# Mutating a minibinder against an XRE family regulator

## The starting design and how it sat

The starting design was a helical minibinder of 94 residues, and its target was an XRE family transcriptional regulator from Alphaproteobacteria, possibly a single domain of that protein.

Starting binder: SRTVRAMAEQLVAFAEDNNDIFEQMLDRGQREAALRILGFGLYKLIHEHGGRISRAEKAEFVRLAREAVDNSKRLSPRVKDLLREFLDRLERAN

Target: MDEVEERRHVVLRNLAVHAGAARGRLRLSLDAAARLACLAPEVLAAIENGSDCASSLTVATHLALFLGLTELGLPRPRPAGME

Predicted structure:
Amino acid sequence: MDEVEERRHVVLRNLAVHAGAARGRLRLSLDAAARLACLAPEVLAAIENGSDCASSLTVATHLALFLGLTELGLPRPRPAGME
Amino acid sequence: SRTVRAMAEQLVAFAEDNNDIFEQMLDRGQREAALRILGFGLYKLIHEHGGRISRAEKAEFVRLAREAVDNSKRLSPRVKDLLREFLDRLERAN
């Protein structure tokens, strides 16, 4: 039983449900969001449509932080430069 | 130090490379979201450079980043002001 792997699946599942809407609320195109999040547009698209199974927990957590999805049961971020 | 200087220049370069997007966010009233994205950018830089900076390194970072903002020829005035607010908030934290 791997707690990191289970957490990764939870975060990716929540991103698949919520990330597209969050990006839409930011009014960012897929390409613009990918630029800001430092992801390939294809990876971001796969995360949003639920087909990505390869992104690390670190990548998934950073994307959730970027999109402001802390209220959806994702890991609570620490603000950059605070810690 | 040279590592702290590099991080300061990289944060400003991140903003320079995305000045158009930050301008669009400011036009839409999304200032707090833009500040959070700058925070995310800094978080990634710190992670890439070992994951921690000391209080003294933070002070040096803020000073060097302000200098880079002031000297930038690629940032729009509004994105410069956004970065200055980000750096002011960073300095006040702790």

All structures and outcomes here were computed, and none was confirmed by experiment.

The binder sat against the target mainly through its first two helices. On helix 1, F14, N18, I21 and F22 gathered around target L36. Target R35 formed a salt bridge with binder D20, a hydrogen bond with N18 and a backbone hydrogen bond with D17. Farther along, binder R28 and Q30 hydrogen-bonded to the backbone of target R27 and L26, respectively. On helix 2, I37 and F40 lay against target F66, while binder F40, Y43 and K44 met target H62.

Each step was made from the reference, the best design so far, and compared with it. Residues belong to the binder unless marked as the target's.

## Step 1: Q30F and A93I

Q30F with A93I ranked about level with the starting design, which remained the reference. In the loop after helix 1, F30 traded glutamine's hydrogen bond to the backbone of target L26 for packing against target L26 and R27. Near the C terminus, I93 grazed target P79, A80 and G81, where alanine had made no lasting contact. The added packing may have offset the lost bond.

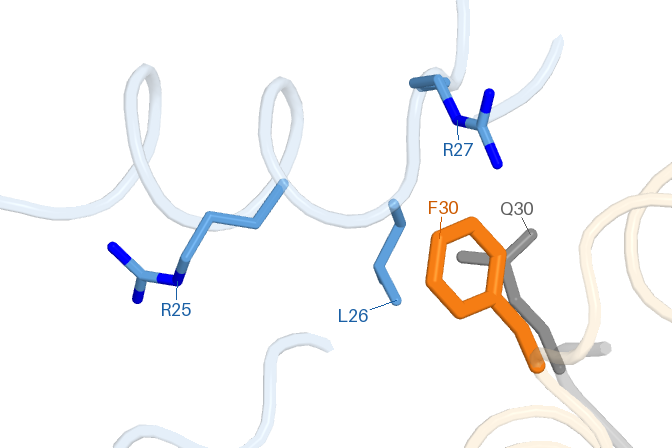
Q30F beside target R25, L26 and R27, with the old side chain in gray, the new one in orange and target residues in blue. Here and below, any dashes link polar atoms that lie close in one sampled model; some don't hold up in repeat predictions, and the text doesn't count them.

## Step 2: Q10E and G41M

Q10E and G41M were predicted to improve binding, and both were carried into the new reference. Position 10 on helix 1 had no stable contact before or after. On helix 2, where glycine had offered the target nothing, M41 lightly touched target L36 and C38. Methionine adds nonpolar surface and generally suits a helix better than glycine, but such faint contacts explained little, and neither mutation was tested alone.

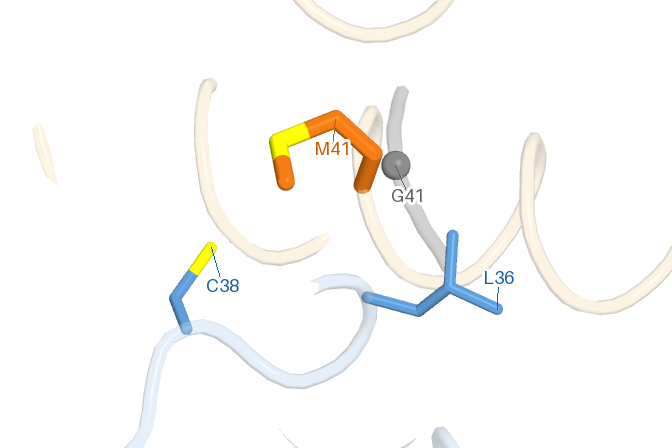
G41M with target L36 and C38.

## Step 3: I37Y and F40T

The pair I37Y and F40T ranked far lower and was dropped. In the reference, these helix 2 residues covered a largely nonpolar patch: I37 met target L36 and F66, and F40 met target A37, H62, L65 and F66. The variant could not be placed reliably, so its contacts were unknown. Threonine may have been too small to replace the ring, and tyrosine too bulky for the isoleucine's space.

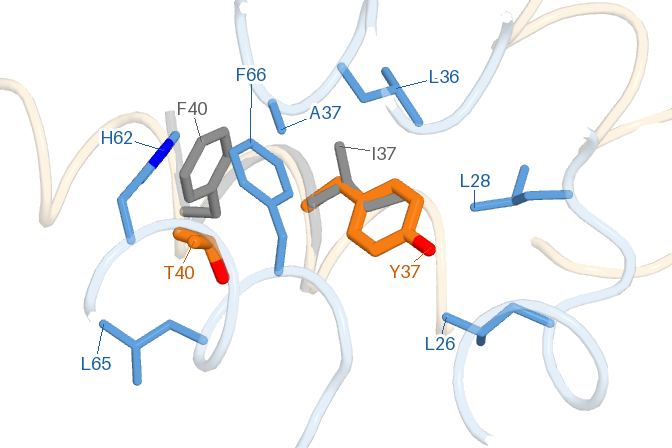
F40T and I37Y among target L26, L28, L36, A37, H62, L65 and F66.

## Step 4: R28N and K44R

Combining R28N with K44R was predicted to impair binding, so the reference stood. At the end of helix 1, R28 had packed against target R27 and made backbone hydrogen bonds with it, despite their like charges. N28 kept only the packing. On helix 2, R44 replaced lysine's packing against target C38 and H62 with a hydrogen bond to the backbone of target A37. Binder Q24 and Q30 also found new backbone partners, but M25, F40 and Y43 lost packing, which the new bonds apparently did not repay.

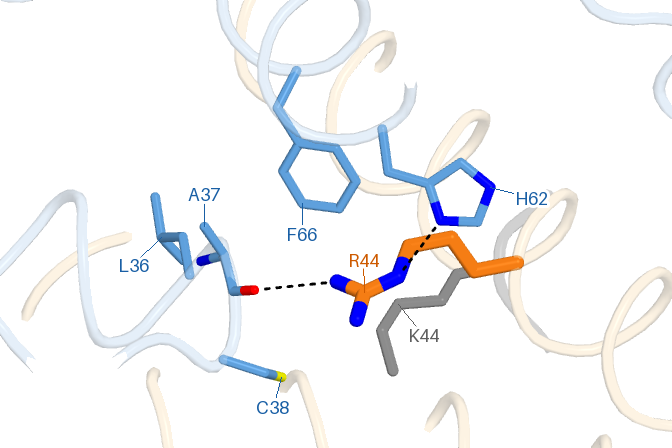
K44R near target L36, A37, C38, H62 and F66.

## Step 5: R36D and R89I

With R36D and R89I, the design ranked lower and was set aside. R36 on helix 2 had brushed target R76, P77 and P79, and R89 on helix 4 had rested against target M82. Neither shorter replacement held a contact. Binder M25 also left target L28, and R28 lost a backbone hydrogen bond to target R27, suggesting that changes at the rim could unsettle other parts of the interface.

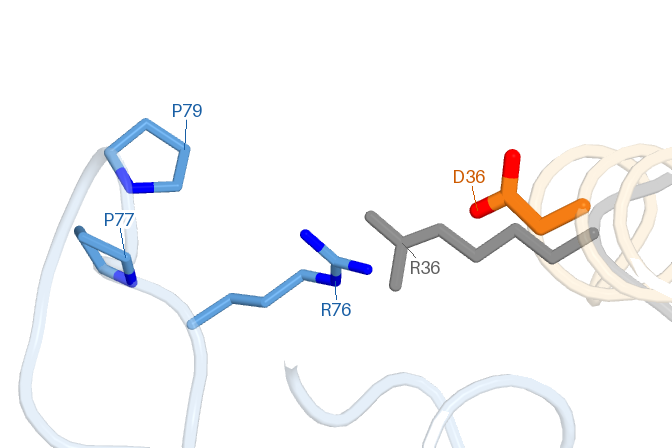
R36D with target R76, P77 and P79.

## Step 6: R2P and F40Y

R2P plus F40Y was predicted to be damaging and was not kept. Position 2, in the N-terminal loop, made no steady contact in either form. Y40 still reached target H62, L65 and F66 but lost target A37. Binder K44 slipped off target C38, although F86 gained contact with target M82. The added hydroxyl may have fitted poorly in a snug site, though an effect of the proline could not be excluded.

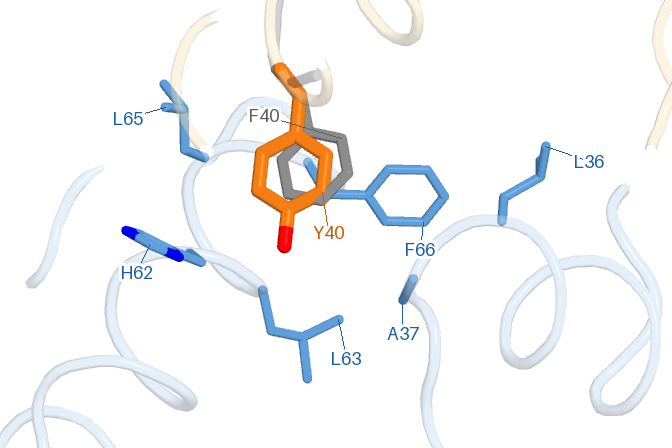
F40Y among target L36, A37, H62, L63, L65 and F66.

## Step 7: I21M and K44Q

I21M and K44Q together ranked far below the reference and were discarded. I21 had nestled against target A32, R35 and L36, and K44 against target C38 and H62, so both interface helices were altered at once. No trustworthy arrangement emerged for the variant. Flexible methionine may have replaced branched isoleucine poorly, but there were no contacts to show which mutation mattered.

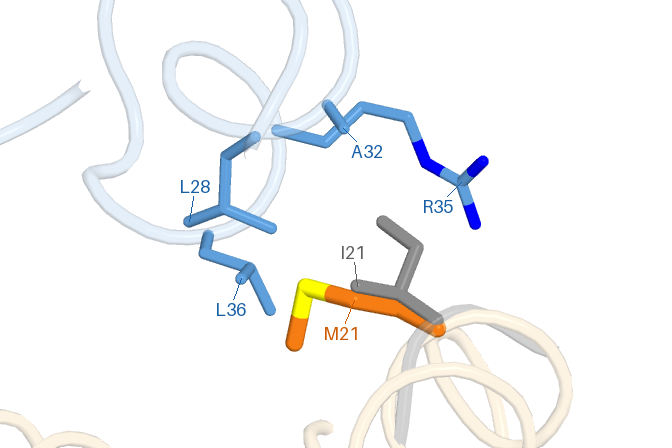
I21M, with the variant laid onto the earlier design's pose, beside target L28, A32, R35 and L36.

## Step 8: Q30Y and F40W

Q30Y with F40W was predicted to impair binding severely, leaving the reference unchanged. Y30 stayed against target R27 but gave up the hydrogen bond to target L26. W40 kept target L65 and F66 while losing target A37 and H62. The binder shifted, and R28 lost its hydrogen bonds to target R27. Since a ring at position 30 had been tolerated in step 1, the bulky tryptophan seemed the likelier cause.

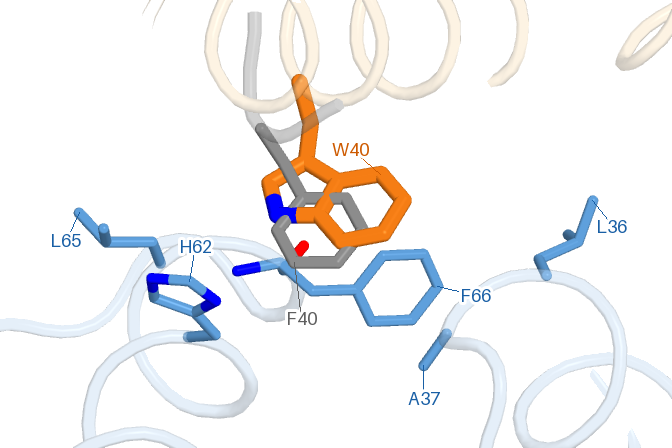
F40W with target L36, A37, H62, L65 and F66.

## Step 9: R28E and A33T

The variant carrying R28E and A33T ranked much lower and was rejected. E28 only skimmed target R27, without the hydrogen bonds arginine had made. On helix 2, T33 pressed more firmly against target L26 than alanine had, but the binder moved and M25 lost target L28. A negative residue might seem a natural partner for a target arginine, yet no salt bridge appeared.

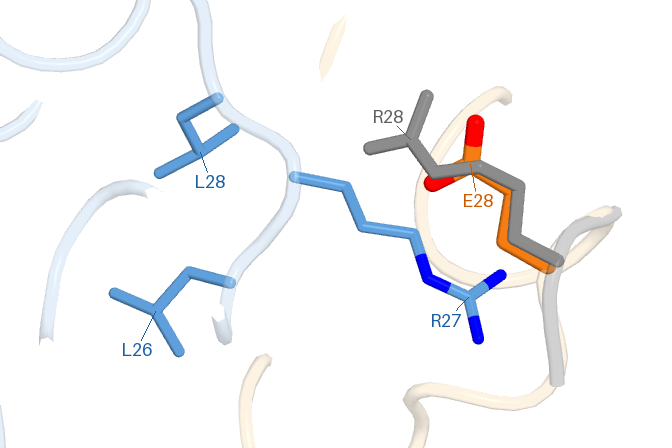
R28E beside target L26, R27 and L28.

## Step 10: R28E and I37V

Paired with I37V, R28E was again predicted to be strongly damaging, and neither was retained. V37 preserved isoleucine's contacts with target L36 and F66, whereas E28 lay against target R27 without hydrogen bonds. As the binder shifted, Q30 switched its hydrogen bond from target L26 to target R25. Similar results with different partners pointed to R28E, and suggested that bonding to the backbone mattered more here than matching charges.

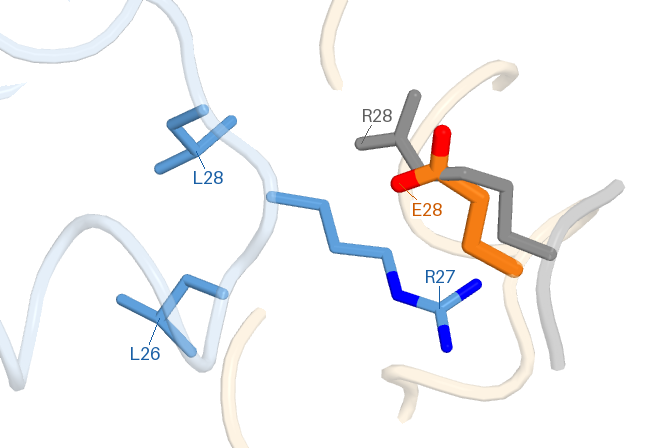
R28E with target L26, R27 and L28.

## Step 11: F14M and R28W

F14M and R28W gave a design that ranked far lower, so the reference held. On helix 1, M14 lost the contact that phenylalanine had made with target L36. W28 leaned on target R27 but, like asparagine and glutamate, did not reproduce the hydrogen bonds. The binder changed position, and K44 lost target H62. Either mutation could have contributed.

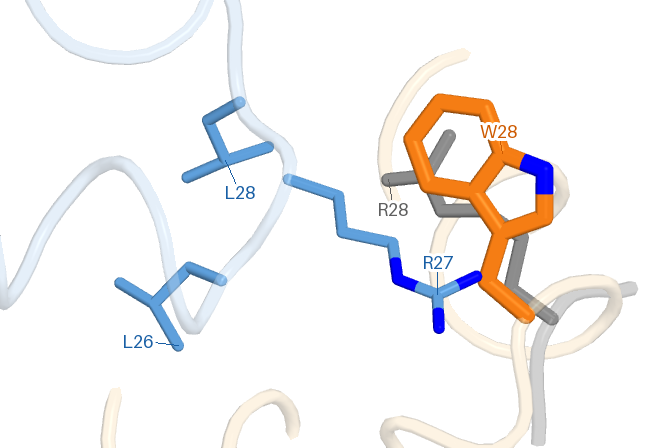
R28W near target L26, R27 and L28.

## Step 12: Q30D and G39K

The mutations Q30D and G39K were predicted to impair binding and went no further. D30 formed a salt bridge with target R27 but lost the hydrogen bond to target L26. Position 39 on helix 2 had no lasting contact either way. In the shifted complex, A33 and I37 gained packing, but F22 left target L36 and R28 lost a backbone hydrogen bond. Those losses may have outweighed the new charge pair.

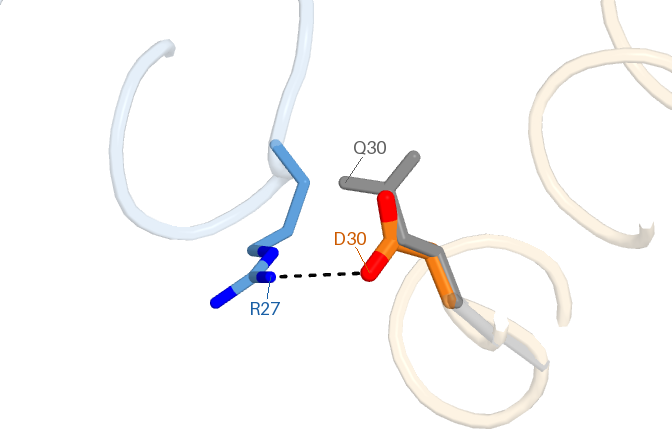
Q30D and target R27, with the old binder laid onto the new pose.

## Step 13: D17K and N18Y

D17K together with N18Y was predicted to be highly damaging and was abandoned. Both original residues on helix 1 had hydrogen-bonded to target R35, and N18 had also touched target L36. The variant's placement was too uncertain to read. Plausibly, lysine brought an unwelcome positive charge near target R35, while tyrosine was too large to take over asparagine's role.

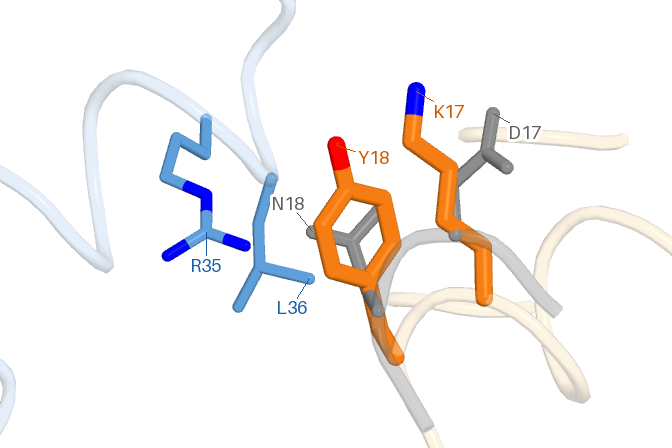
N18Y and D17K beside target R35 and L36.

## Step 14: A13N and F14Y

A13N with F14Y ranked higher, and this design became the reference. Position 13 on helix 1 made no steady contact before or after. Y14 kept the ring's packing against target L36 and added a hydrogen bond to that residue's backbone, while binder R36 gained contact with target G68. Adding a bond without giving up packing was a likely explanation, although a contribution from N13 remained possible.

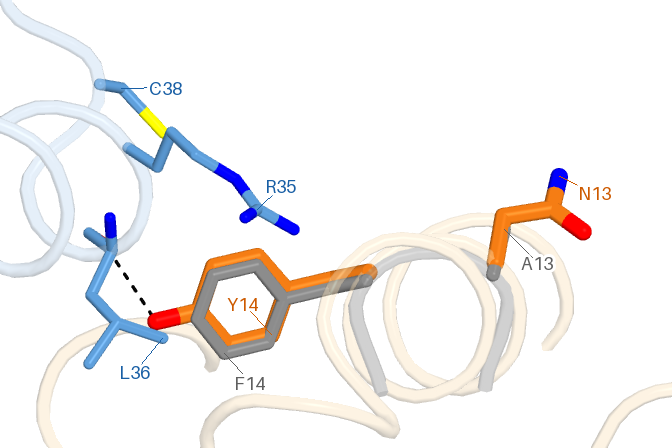
F14Y and A13N with target R35, L36 and C38.

## Step 15: A6R and A68S

A6R and A68S were predicted to be tolerated, with no clear gain, and were not adopted. Neither position 6 on helix 1 nor position 68 on helix 3 engaged the target in either form, consistent with the unchanged ranking.

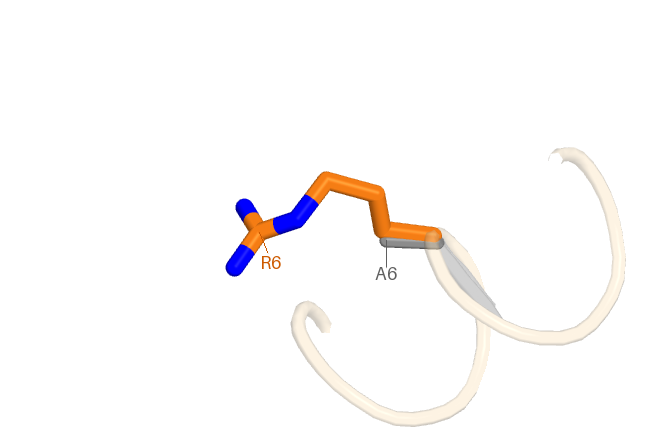
A6R, with no target residue close enough to be drawn.

## Step 16: M25F and K58W

M25F with K58W ranked about the same as the reference, which stayed in place. On helix 1, F25 extended methionine's contact with target L28 to target L26 and L36. On helix 3, W58 settled against target P75, R76 and P77, where lysine had only grazed target A80. However, the binder shifted, D17 and Q30 lost their original hydrogen bonds, and Y43 left target H62. Gains and losses seemingly cancelled.

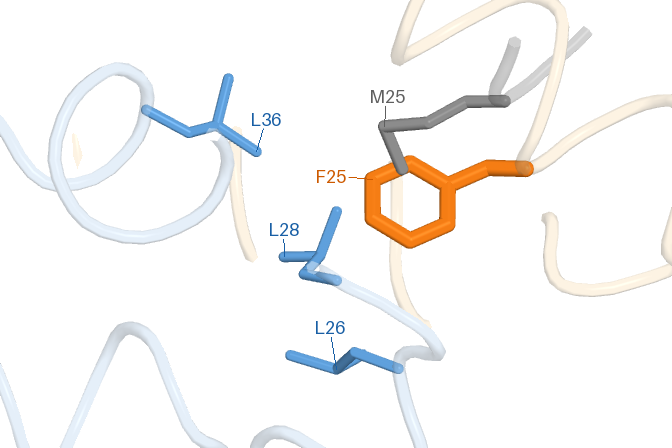
M25F among target L26, L28 and L36.

## The resulting design

The best design overall came from step 14 and carried Q10E, A13N, F14Y and G41M. It ranked far higher than the start, and its interface was predicted with confidence.

Final binder: SRTVRAMAEELVNYAEDNNDIFEQMLDRGQREAALRILGFMLYKLIHEHGGRISRAEKAEFVRLAREAVDNSKRLSPRVKDLLREFLDRLERAN

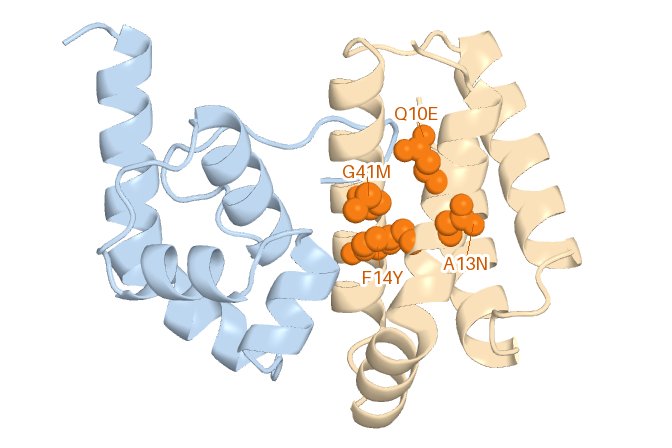
The whole final complex, with the target in pale blue, the binder in pale orange and side chains that differ from the start as orange spheres.

## What this target wants from a binder

Because mutations came in pairs, preferences at single positions remained inferences. On helix 1, the predictions favored nonpolar cover for target L36 from I21, F22 and a ring at position 14, where tyrosine also reached the backbone. Target R35 was best served by the small polar and acidic residues D17, N18 and D20. Arginine was preferred at position 28, where it bonded to the backbone of target R27 despite their like charges.

On helix 2, the predictions favored a branched nonpolar residue at 37 and phenylalanine at 40 against target F66, with Y43 and K44 against target H62. The best design also kept R36 and M41 at the rim.

They disfavored smaller, larger or more polar replacements for F40, any tested substitute for R28, and positive charge combined with bulk beside target R35. More generally, they favored adding contacts while keeping existing ones, and gave no reward for new contacts that moved the binder out of position.